The target was a DUF1349 domain-containing protein from Vibrionaceae.

Target sequence: MTHSQQALFERFEWYNPPKRVEQTSDQLLIEPQGETDCIRSFESTIADSASFYFTRLSGDFTFQAKLDCQLVGLFDAGALMVRESAECWAKICIEKCADGGISIVSVVTDGWSDDTNNEVLQSPEAYLRITRKGNMIGLHYSLDGKQWRFVRKFGLPWSPQLQVGVAAQAPRQAGCKVSVEQMSISNQPVADFRNGE

Starting minibinder: ERKPEPQERRALAARLARERLRARGYGLNLEPGETPQEERAYEAYVDVMVAARAYLRGEISEEELLRRAEEVVREKFS

A model of the two together, with the target as the first chain:
């Protein structure tokens, strides 16, 4: 809803502000800096430079949004992210991958990142969702905003309050743009993570 | 001397709690499972990791860590 997204933005702030941001009553457009990423590859690459527009939520929640991305460079991505610290976070991304395709990619980081390519997409557009019930997180995506597909369920020893929001990254060159619509927060977790309901 | 990463330290603390729970006949599952019982064992492990983290931060003693671990199991498997 247009009104609720505008009110939600009043509670959000930036971590690693982007090169450019444009905001209307119903859309947020994010253009991250080039050479930005969020990853902790074991004894290899560590980056904590992705732009992240977030609010703080305590307790159980469901956070979702529709993302429509212009993915130019390798590993460009728009994502939803839940974060406690630079070393403890998770994201669900629409990402341009090494095989040239676009996929839903999930990353869970507890010291080190554990990433998985989950689903190949026909276009860089999807609804993404993060839901929290206690210490458990569920990640889902949807092509129509109605039927949700299970991506990942995991638990971390989270703080009661977490940062939750939208992220954008351009690990190589600039040019990535992420459009965010229909952003919503509720305090109701999904009842059954595996079936999406 | 290399200091272990936070994840490694949490795993060591959780291993202590897990060994005590195993001696009492309870198993924790380190990965999500497919059955409801396996899922509860995984959720119990995640809840024990909360106490392990508090212990490593110096917020609670080892005795309190083990007490909380037993409480988690009692609540999940009673």
């Amino acid at each position: 809803m247009t009104h609720s997204q505008q009110a939600l933005f009043e509670r959000f702030e930036w971590y690693n502000p982007p090169k450019r941001v444009e905001q209307t009553s119903d859309q947020l457009l994010i253009e991250p800096q080039g050479e930005t990423d969020c990853i902790r590859s074991f004894e290899s690459t560590i980056a904590d430079s992705a732009s992240f527009y977030f609010t703080r939520l305590s307790g159980d929640f469901t956070f979702q949004a529709k993302l429509d991305c212009q993915l130019v460079g390798l590993f460009d991505a728009g994502a939803l992210m839940v974060r406690e610290s630079a070393e403890c976070w998770a994201k669900i991304c629409i990402e341009k991958c090494a095989d040239g395709g676009i996929s839903i990619v999930s990353v869970v980081t507890d010291g080190w990142s554990d990433d998985t390519n989950n689903e190949v997409l026909q276009s860089p557009e999807a609804y993404l969702r993060i839901t929290r019930k206690g210490n458990m997180i569920g990640l889902h995506y949807s092509l129509d905003g109605k039927q949700w597909r299970f991506v990942r369920k995991f638990g971390l020893p989270w703080s009661p309050q977490l940062q939750v929001g939208v992220a954008a990254q351009a690990p190589r060159q600039a040019g990535c743009k992420v459009s965010v619509e229909q952003m919503s927060i509720s305090n109701q977790p999904v009842a059954d993570f595996r079936n999406g309901e | 001397e290399r200091k272990p990463e936070p994840q490694e330290r949490r795993a060591l603390a959780a291993r202590l709690a897990r060994e005590r729970l195993r001696a009492r006949g309870y198993g924790l599952n380190l990965e999500p499972g497919e059955t409801p019982q396996e899922e509860r064992a995984y959720e119990a492990y995640v809840d024990v990791m909360v106490a392990a983290r508090a212990y490593l931060r110096g917020e609670i003693s080892e005795e309190e860590l083990l007490r909380r671990a037993e409480e988690v199991v009692r609540e999940k498997f009673s």

Every structure and binding effect described here was predicted by computation, and none was measured.

The first trial was Glu43→Lys, in the binder's second helix. The glutamate had rested against the target's Met136 and formed a salt bridge with its Lys153. Predicted binding was reduced relative to the starting design. The variant could not be placed reliably on the target, probably because the edit turned an attraction into a repulsion between two lysines.

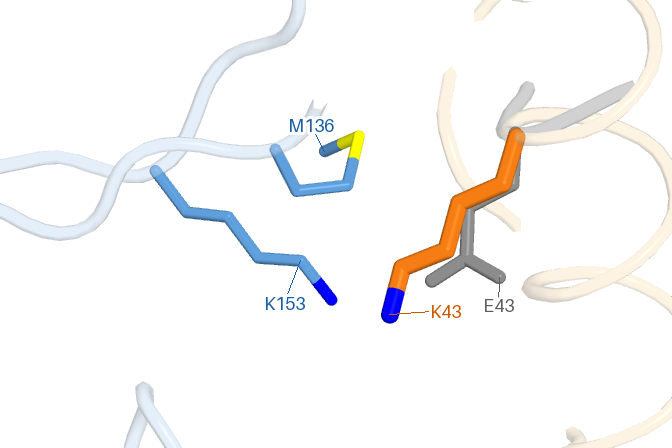
Glu43→Lys overlaid on the earlier design's pose, with the old side chain in gray, the new one in orange and the target's Met136 and Lys153 in blue. Here and below, any dashes link polar atoms that lie close in one sampled model; some don't hold up in repeat predictions, and the text doesn't count them.

Trial 2 paired Gly33→Trp/Glu39→Tyr. Gly33, in a binder loop, had hydrogen-bonded through its backbone to the target's Arg194, while Glu39, in the second helix, had formed salt bridges with both Lys153 and Arg194. The pair reduced predicted binding, and no dependable bound structure emerged. Tyrosine lacks the charge to pair with those basic residues, and tryptophan may have strained the loop, but the two effects could not be separated.

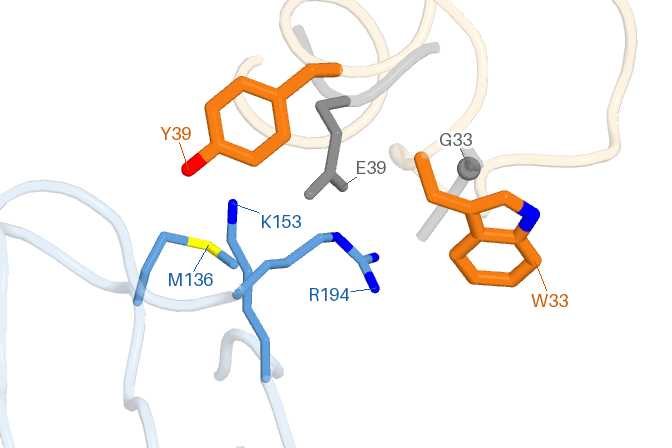
Gly33→Trp/Glu39→Tyr overlaid on the earlier pose, with the target's Met136, Lys153 and Arg194.

Trial 3 made Tyr42→Phe/Met49→Arg, both in the second helix. Tyr42 had lain against the target's Met136 and Phe154 and hydrogen-bonded to the backbone of Gly155, and Met49 had touched the target's Pro157. Predicted binding was reduced, with the binder's position left uncertain. Removing the tyrosine hydroxyl could have cost a hydrogen bond, and a charged arginine may have suited the nonpolar proline ring poorly. Either or both could have been responsible.

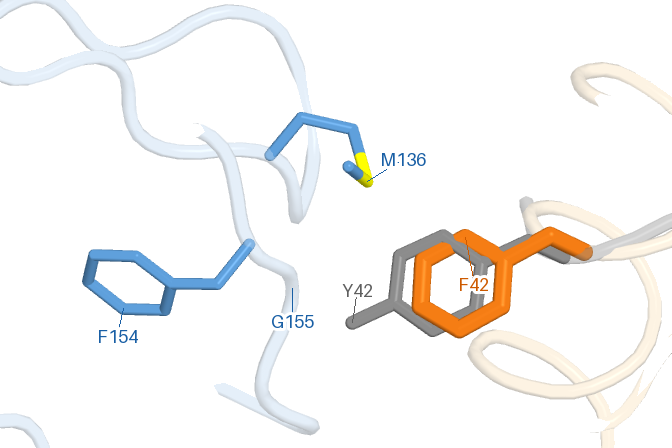
Tyr42→Phe overlaid on the earlier pose, with the target's Met136, Phe154 and Gly155.

In trial 4, Glu39→Met/Glu43→Gln neutralized the two binder glutamates that shared the target's Lys153, with Glu39 also reaching Arg194 and Glu43 touching Met136. The result was reduced predicted binding. The modelled complex was too uncertain to show new contacts. Glutamine keeps roughly the shape of glutamate and methionine a similar reach, so the missing charge was the likely cause, though neither edit could be singled out.

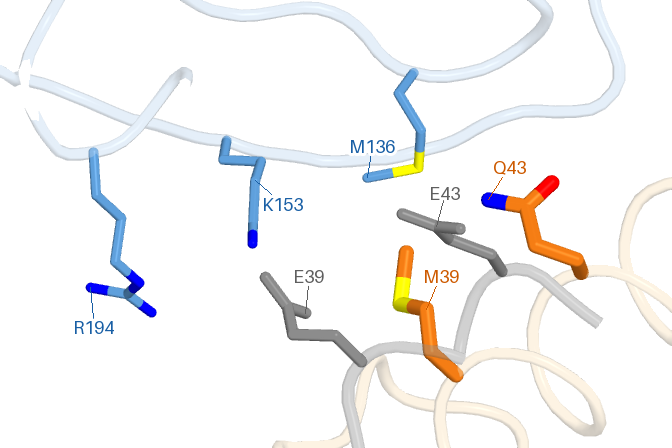
Glu39→Met/Glu43→Gln, shown with the target's Met136, Lys153 and Arg194.

Trial 5 was Gly27→Ser, at a binder loop position that had no consistent contact with the target. Predicted binding improved, and the variant became the best design so far. The serine made no consistent contact either, so the interface did not explain the gain. Serine allows fewer backbone shapes than glycine and might have steadied the loop.

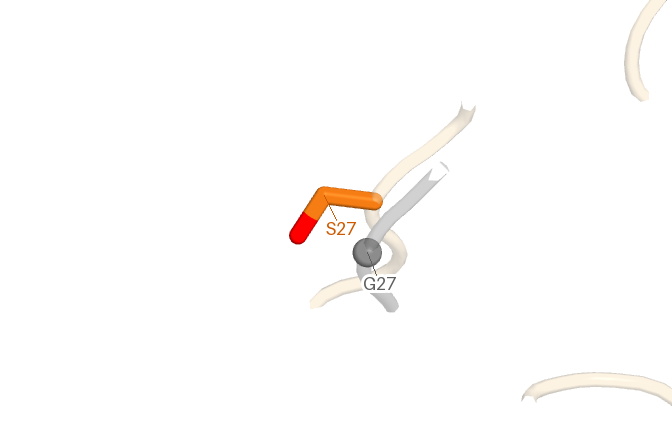
Gly27→Ser, with no target residue near enough to be drawn.

Trial 6 added Arg9→Tyr in the binder's first helix, where the arginine had made no lasting contact with the target. Predicted binding was greatly improved, and the edit was carried forward alongside Ser27. The tyrosine hydrogen-bonded to the target's Asp110 and leaned against both Asp110 and Pro157. Nearby contacts shifted too: the binder's Pro6 now touched Asp110, while its Gln7 left Asp110 and its Arg10 left Pro157. Tyrosine probably suited this spot because it offered both a ring to lie against proline and a hydroxyl to donate to aspartate.

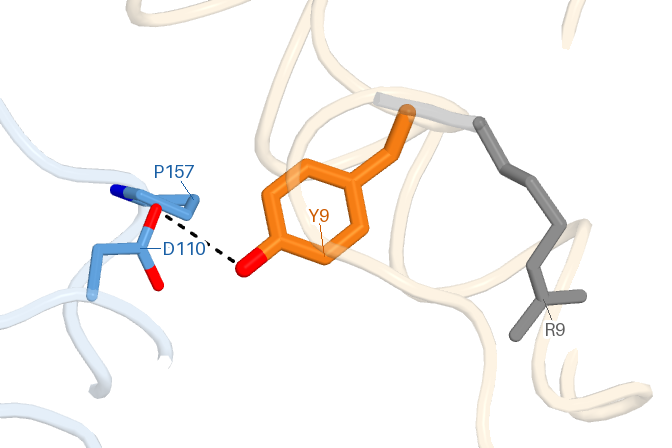
Arg9→Tyr with the target's Asp110 and Pro157, the old binder overlaid on the new pose.

Trial 7 tried Val50→Phe in the second helix, where the valine had sat against the target's Pro157. Against the best design so far, predicted binding was sharply reduced. No trustworthy binding arrangement was found. Both side chains are hydrophobic, so size was the likely problem, with a phenyl ring too bulky for the space that valine had filled.

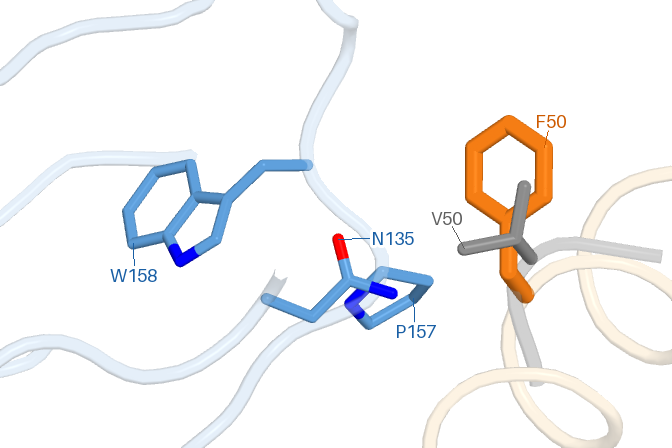
Val50→Phe, shown with the target's Asn135, Pro157 and Trp158.

Trial 8 combined Glu1→Met/Arg10→Tyr. Glu1, at the binder's N-terminus, had no regular partner on the target, whereas Arg10, in the first helix, had formed a salt bridge with the target's Asp110. Together the edits improved predicted binding, and both joined Tyr9 and Ser27 in the best design so far. Met1 also lacked a regular partner, and Tyr10 hydrogen-bonded to Asp110, giving that aspartate a second tyrosine. A less flexible donor may have served better than arginine, but the gain could not be assigned to either edit alone.

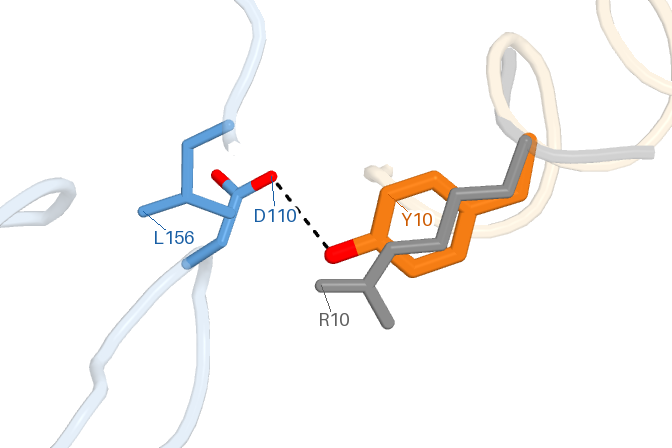
Arg10→Tyr, shown with the target's Asp110 and Leu156.

Trial 9 repeated Val50→Phe on this updated binder, in which the valine still touched the target's Pro157. Once more, predicted binding was greatly reduced and the binder found no convincing placement. The same result in two backgrounds strengthened the inference that this position had little room to spare.

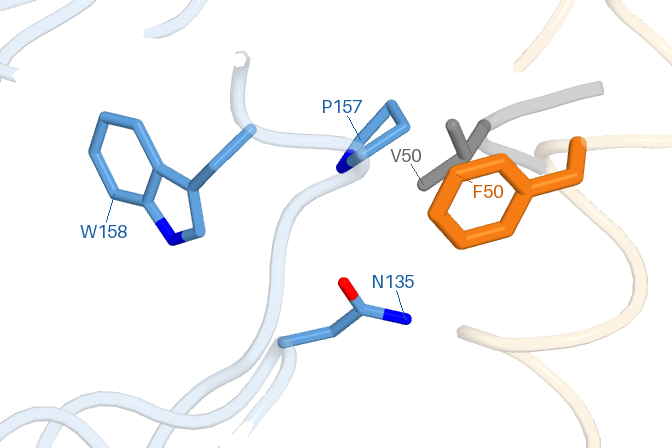
Val50→Phe in the updated binder, with the target's Asn135, Pro157 and Trp158.

Trial 10 made Met49→Ser/Arg53→Met in the second helix. Both original residues had rested on the target's Pro157, and Arg53 had also hydrogen-bonded to that proline's backbone and formed a salt bridge with the target's Glu84. A large reduction in predicted binding followed. Ser49 only grazed Pro157, and Met53 kept the nonpolar contact but neither polar one. A separate salt bridge, from the binder's Lys3 to the target's Glu87, disappeared as well. Thinner cover over the proline and the lost polar links could each have contributed.

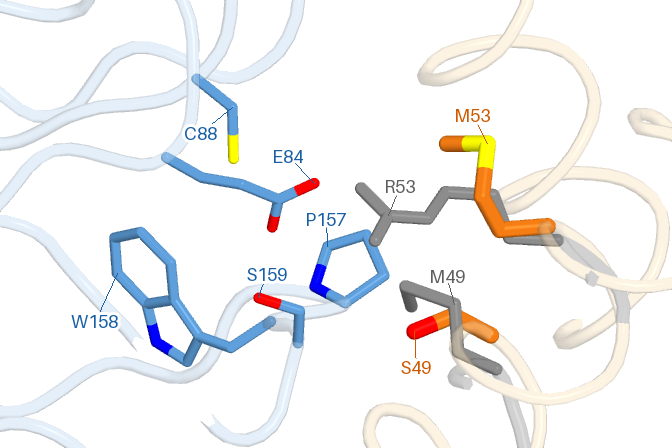
Met49→Ser/Arg53→Met, shown with the target's Glu84, Cys88, Pro157, Trp158 and Ser159.

Trial 11, Tyr9→Phe, removed just the hydroxyl from the binder residue that had hydrogen-bonded to the target's Asp110 and lain against both Asp110 and Pro157. Predicted binding was strongly reduced. The phenylalanine still reached Pro157 but no longer engaged Asp110. An aromatic ring alone was apparently not enough, and neither had arginine's ability to donate hydrogen bonds been. This position seemed to need the ring and the hydroxyl together.

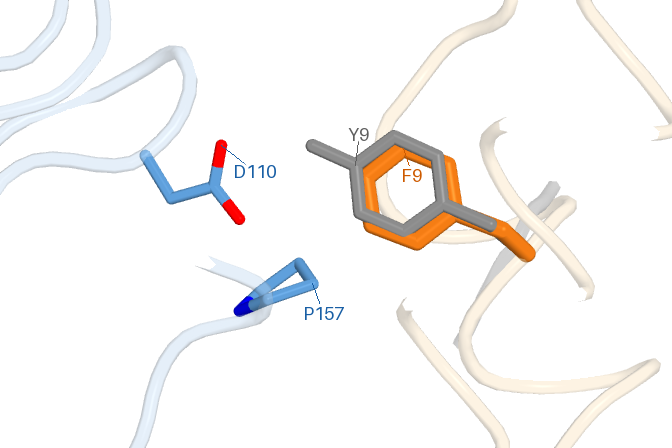
Tyr9→Phe, shown with the target's Asp110 and Pro157.

Trial 12 introduced Gln7→Glu/Glu34→Arg, in the binder's first helix and a loop respectively. Neither original residue had a persistent target contact in the best design so far. Predicted binding was essentially unchanged, and the edits were not kept. Neither new side chain engaged the target, which probably explained why the altered charges mattered so little. The backbone hydrogen bond from the binder's Gly33 to the target's Arg194 was lost, suggesting that it contributed only modestly.

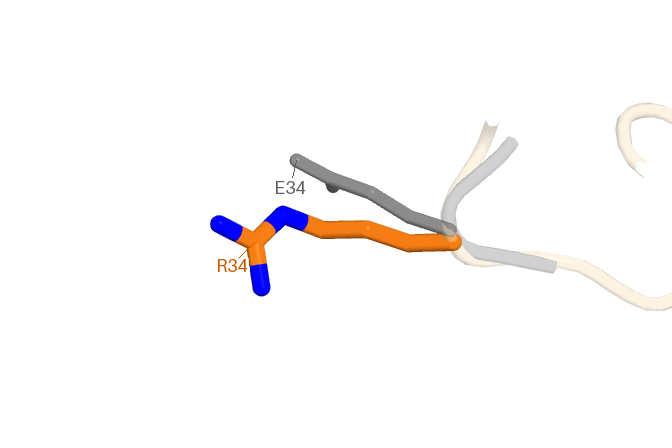
Glu34→Arg, with no target residue within drawing range.

In trial 13, Tyr10→Asn replaced the first-helix tyrosine that had been hydrogen-bonding to the target's Asp110. This reduced predicted binding by a wide margin. The asparagine held no stable contact with the target. Its amide can donate a hydrogen bond, but it is much shorter than tyrosine or the original arginine, both of which had reached Asp110, so it probably could not span the gap.

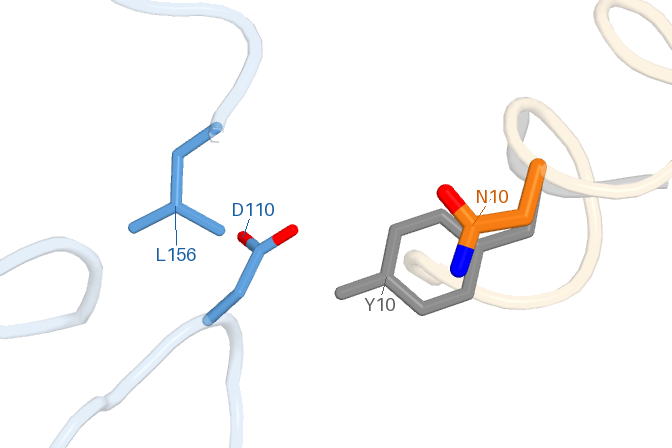
Tyr10→Asn, shown with the target's Asp110 and Leu156.

Trial 14 was Glu43→Leu, at the second-helix residue that had touched the target's Met136 and paired with its Lys153. Predicted binding was greatly reduced. Leucine preserved the contact with Met136 but could not make the salt bridge. Taken with the lysine tried here earlier, this suggested that the negative charge was the valuable feature, and that nonpolar contact could not replace it.

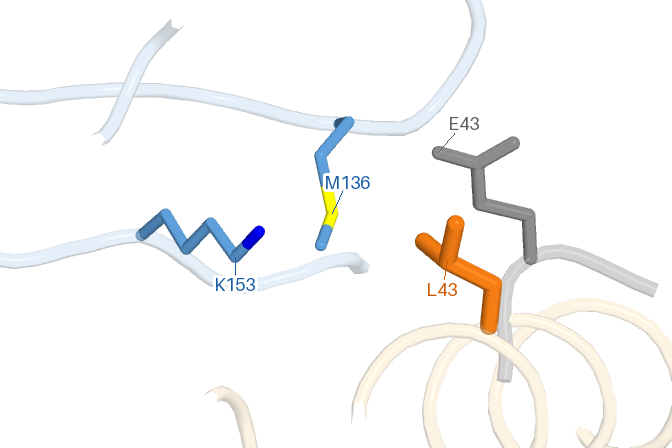
Glu43→Leu, shown with the target's Met136 and Lys153.

Trial 15 made Glu39→Lys, reversing the charge of the binder residue that had bridged the target's Lys153 and Arg194. The reduction in predicted binding was large, and no credible complex was modelled. The edit most likely exchanged two salt bridges for repulsion from both partners. It also showed that changing position 39 was enough on its own to disrupt the predicted interface.

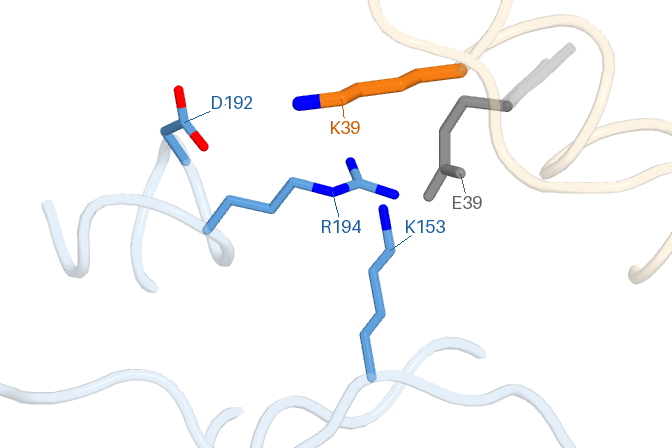
Glu39→Lys overlaid on the earlier pose, with the target's Lys153, Asp192 and Arg194.

Trial 16 joined Tyr10→Trp/Glu39→Tyr. The binder's Tyr10 had hydrogen-bonded to the target's Asp110, and its Glu39 had paired with Lys153 and Arg194. Predicted binding was steeply reduced, leaving no reliable picture of the contacts. Tryptophan is bulkier than tyrosine and holds its donor in a different place, but it could not be blamed alone. The loss of the acid at position 39 might have sufficed, since every variant lacking it had fared worse.

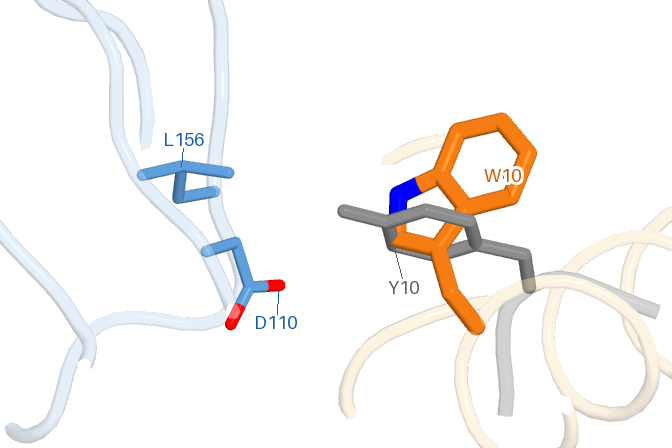
Tyr10→Trp overlaid on the earlier pose, with the target's Asp110 and Leu156.

The best design overall was the one from trial 8, carrying Glu1→Met/Arg9→Tyr/Arg10→Tyr/Gly27→Ser. Its predicted binding was greatly improved over the start, and its interface was modelled with confidence.

Final sequence: MRKPEPQEYYALAARLARERLRARGYSLNLEPGETPQEERAYEAYVDVMVAARAYLRGEISEEELLRRAEEVVREKFS

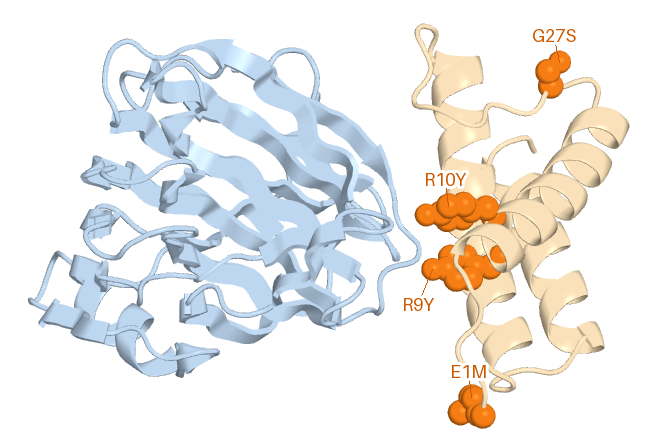
The whole final complex, with the target in pale blue, the binder in pale orange and the side chains that differ from the start as orange spheres.

For this target, the predictions favored three groups of binder residues. First came the acids Glu39 and Glu43, facing the target's Lys153, with Glu39 also reaching Arg194. Second came Tyr9 and Tyr10, both hydrogen-bonding to the target's Asp110. Position 9 appeared to need a ring as well as a hydroxyl, and position 10 a donor with enough reach. Third came the residues around the target's Pro157: a compact hydrophobic Val50 and, on the weaker evidence of paired edits, a long nonpolar Met49 and an Arg53 that also paired with the target's Glu84.

Other contacts supported the model without being tested individually. The binder's Tyr42 and Val46 lay along the target's Met136 and Gly155, its Asp47 hydrogen-bonded to the target's Asn135, and its Lys3 paired with the target's Glu87. Serine was favored over glycine at binder position 27, for reasons the contacts did not reveal.

The predictions argued against neutralizing or reversing either acid, removing the hydroxyl of Tyr9, shortening Tyr10 or putting a bulky ring at position 50. They favored a binder that met the target's basic patch with negative charge, offered tyrosine hydroxyls to Asp110 and fitted closely around Pro157 without crowding it.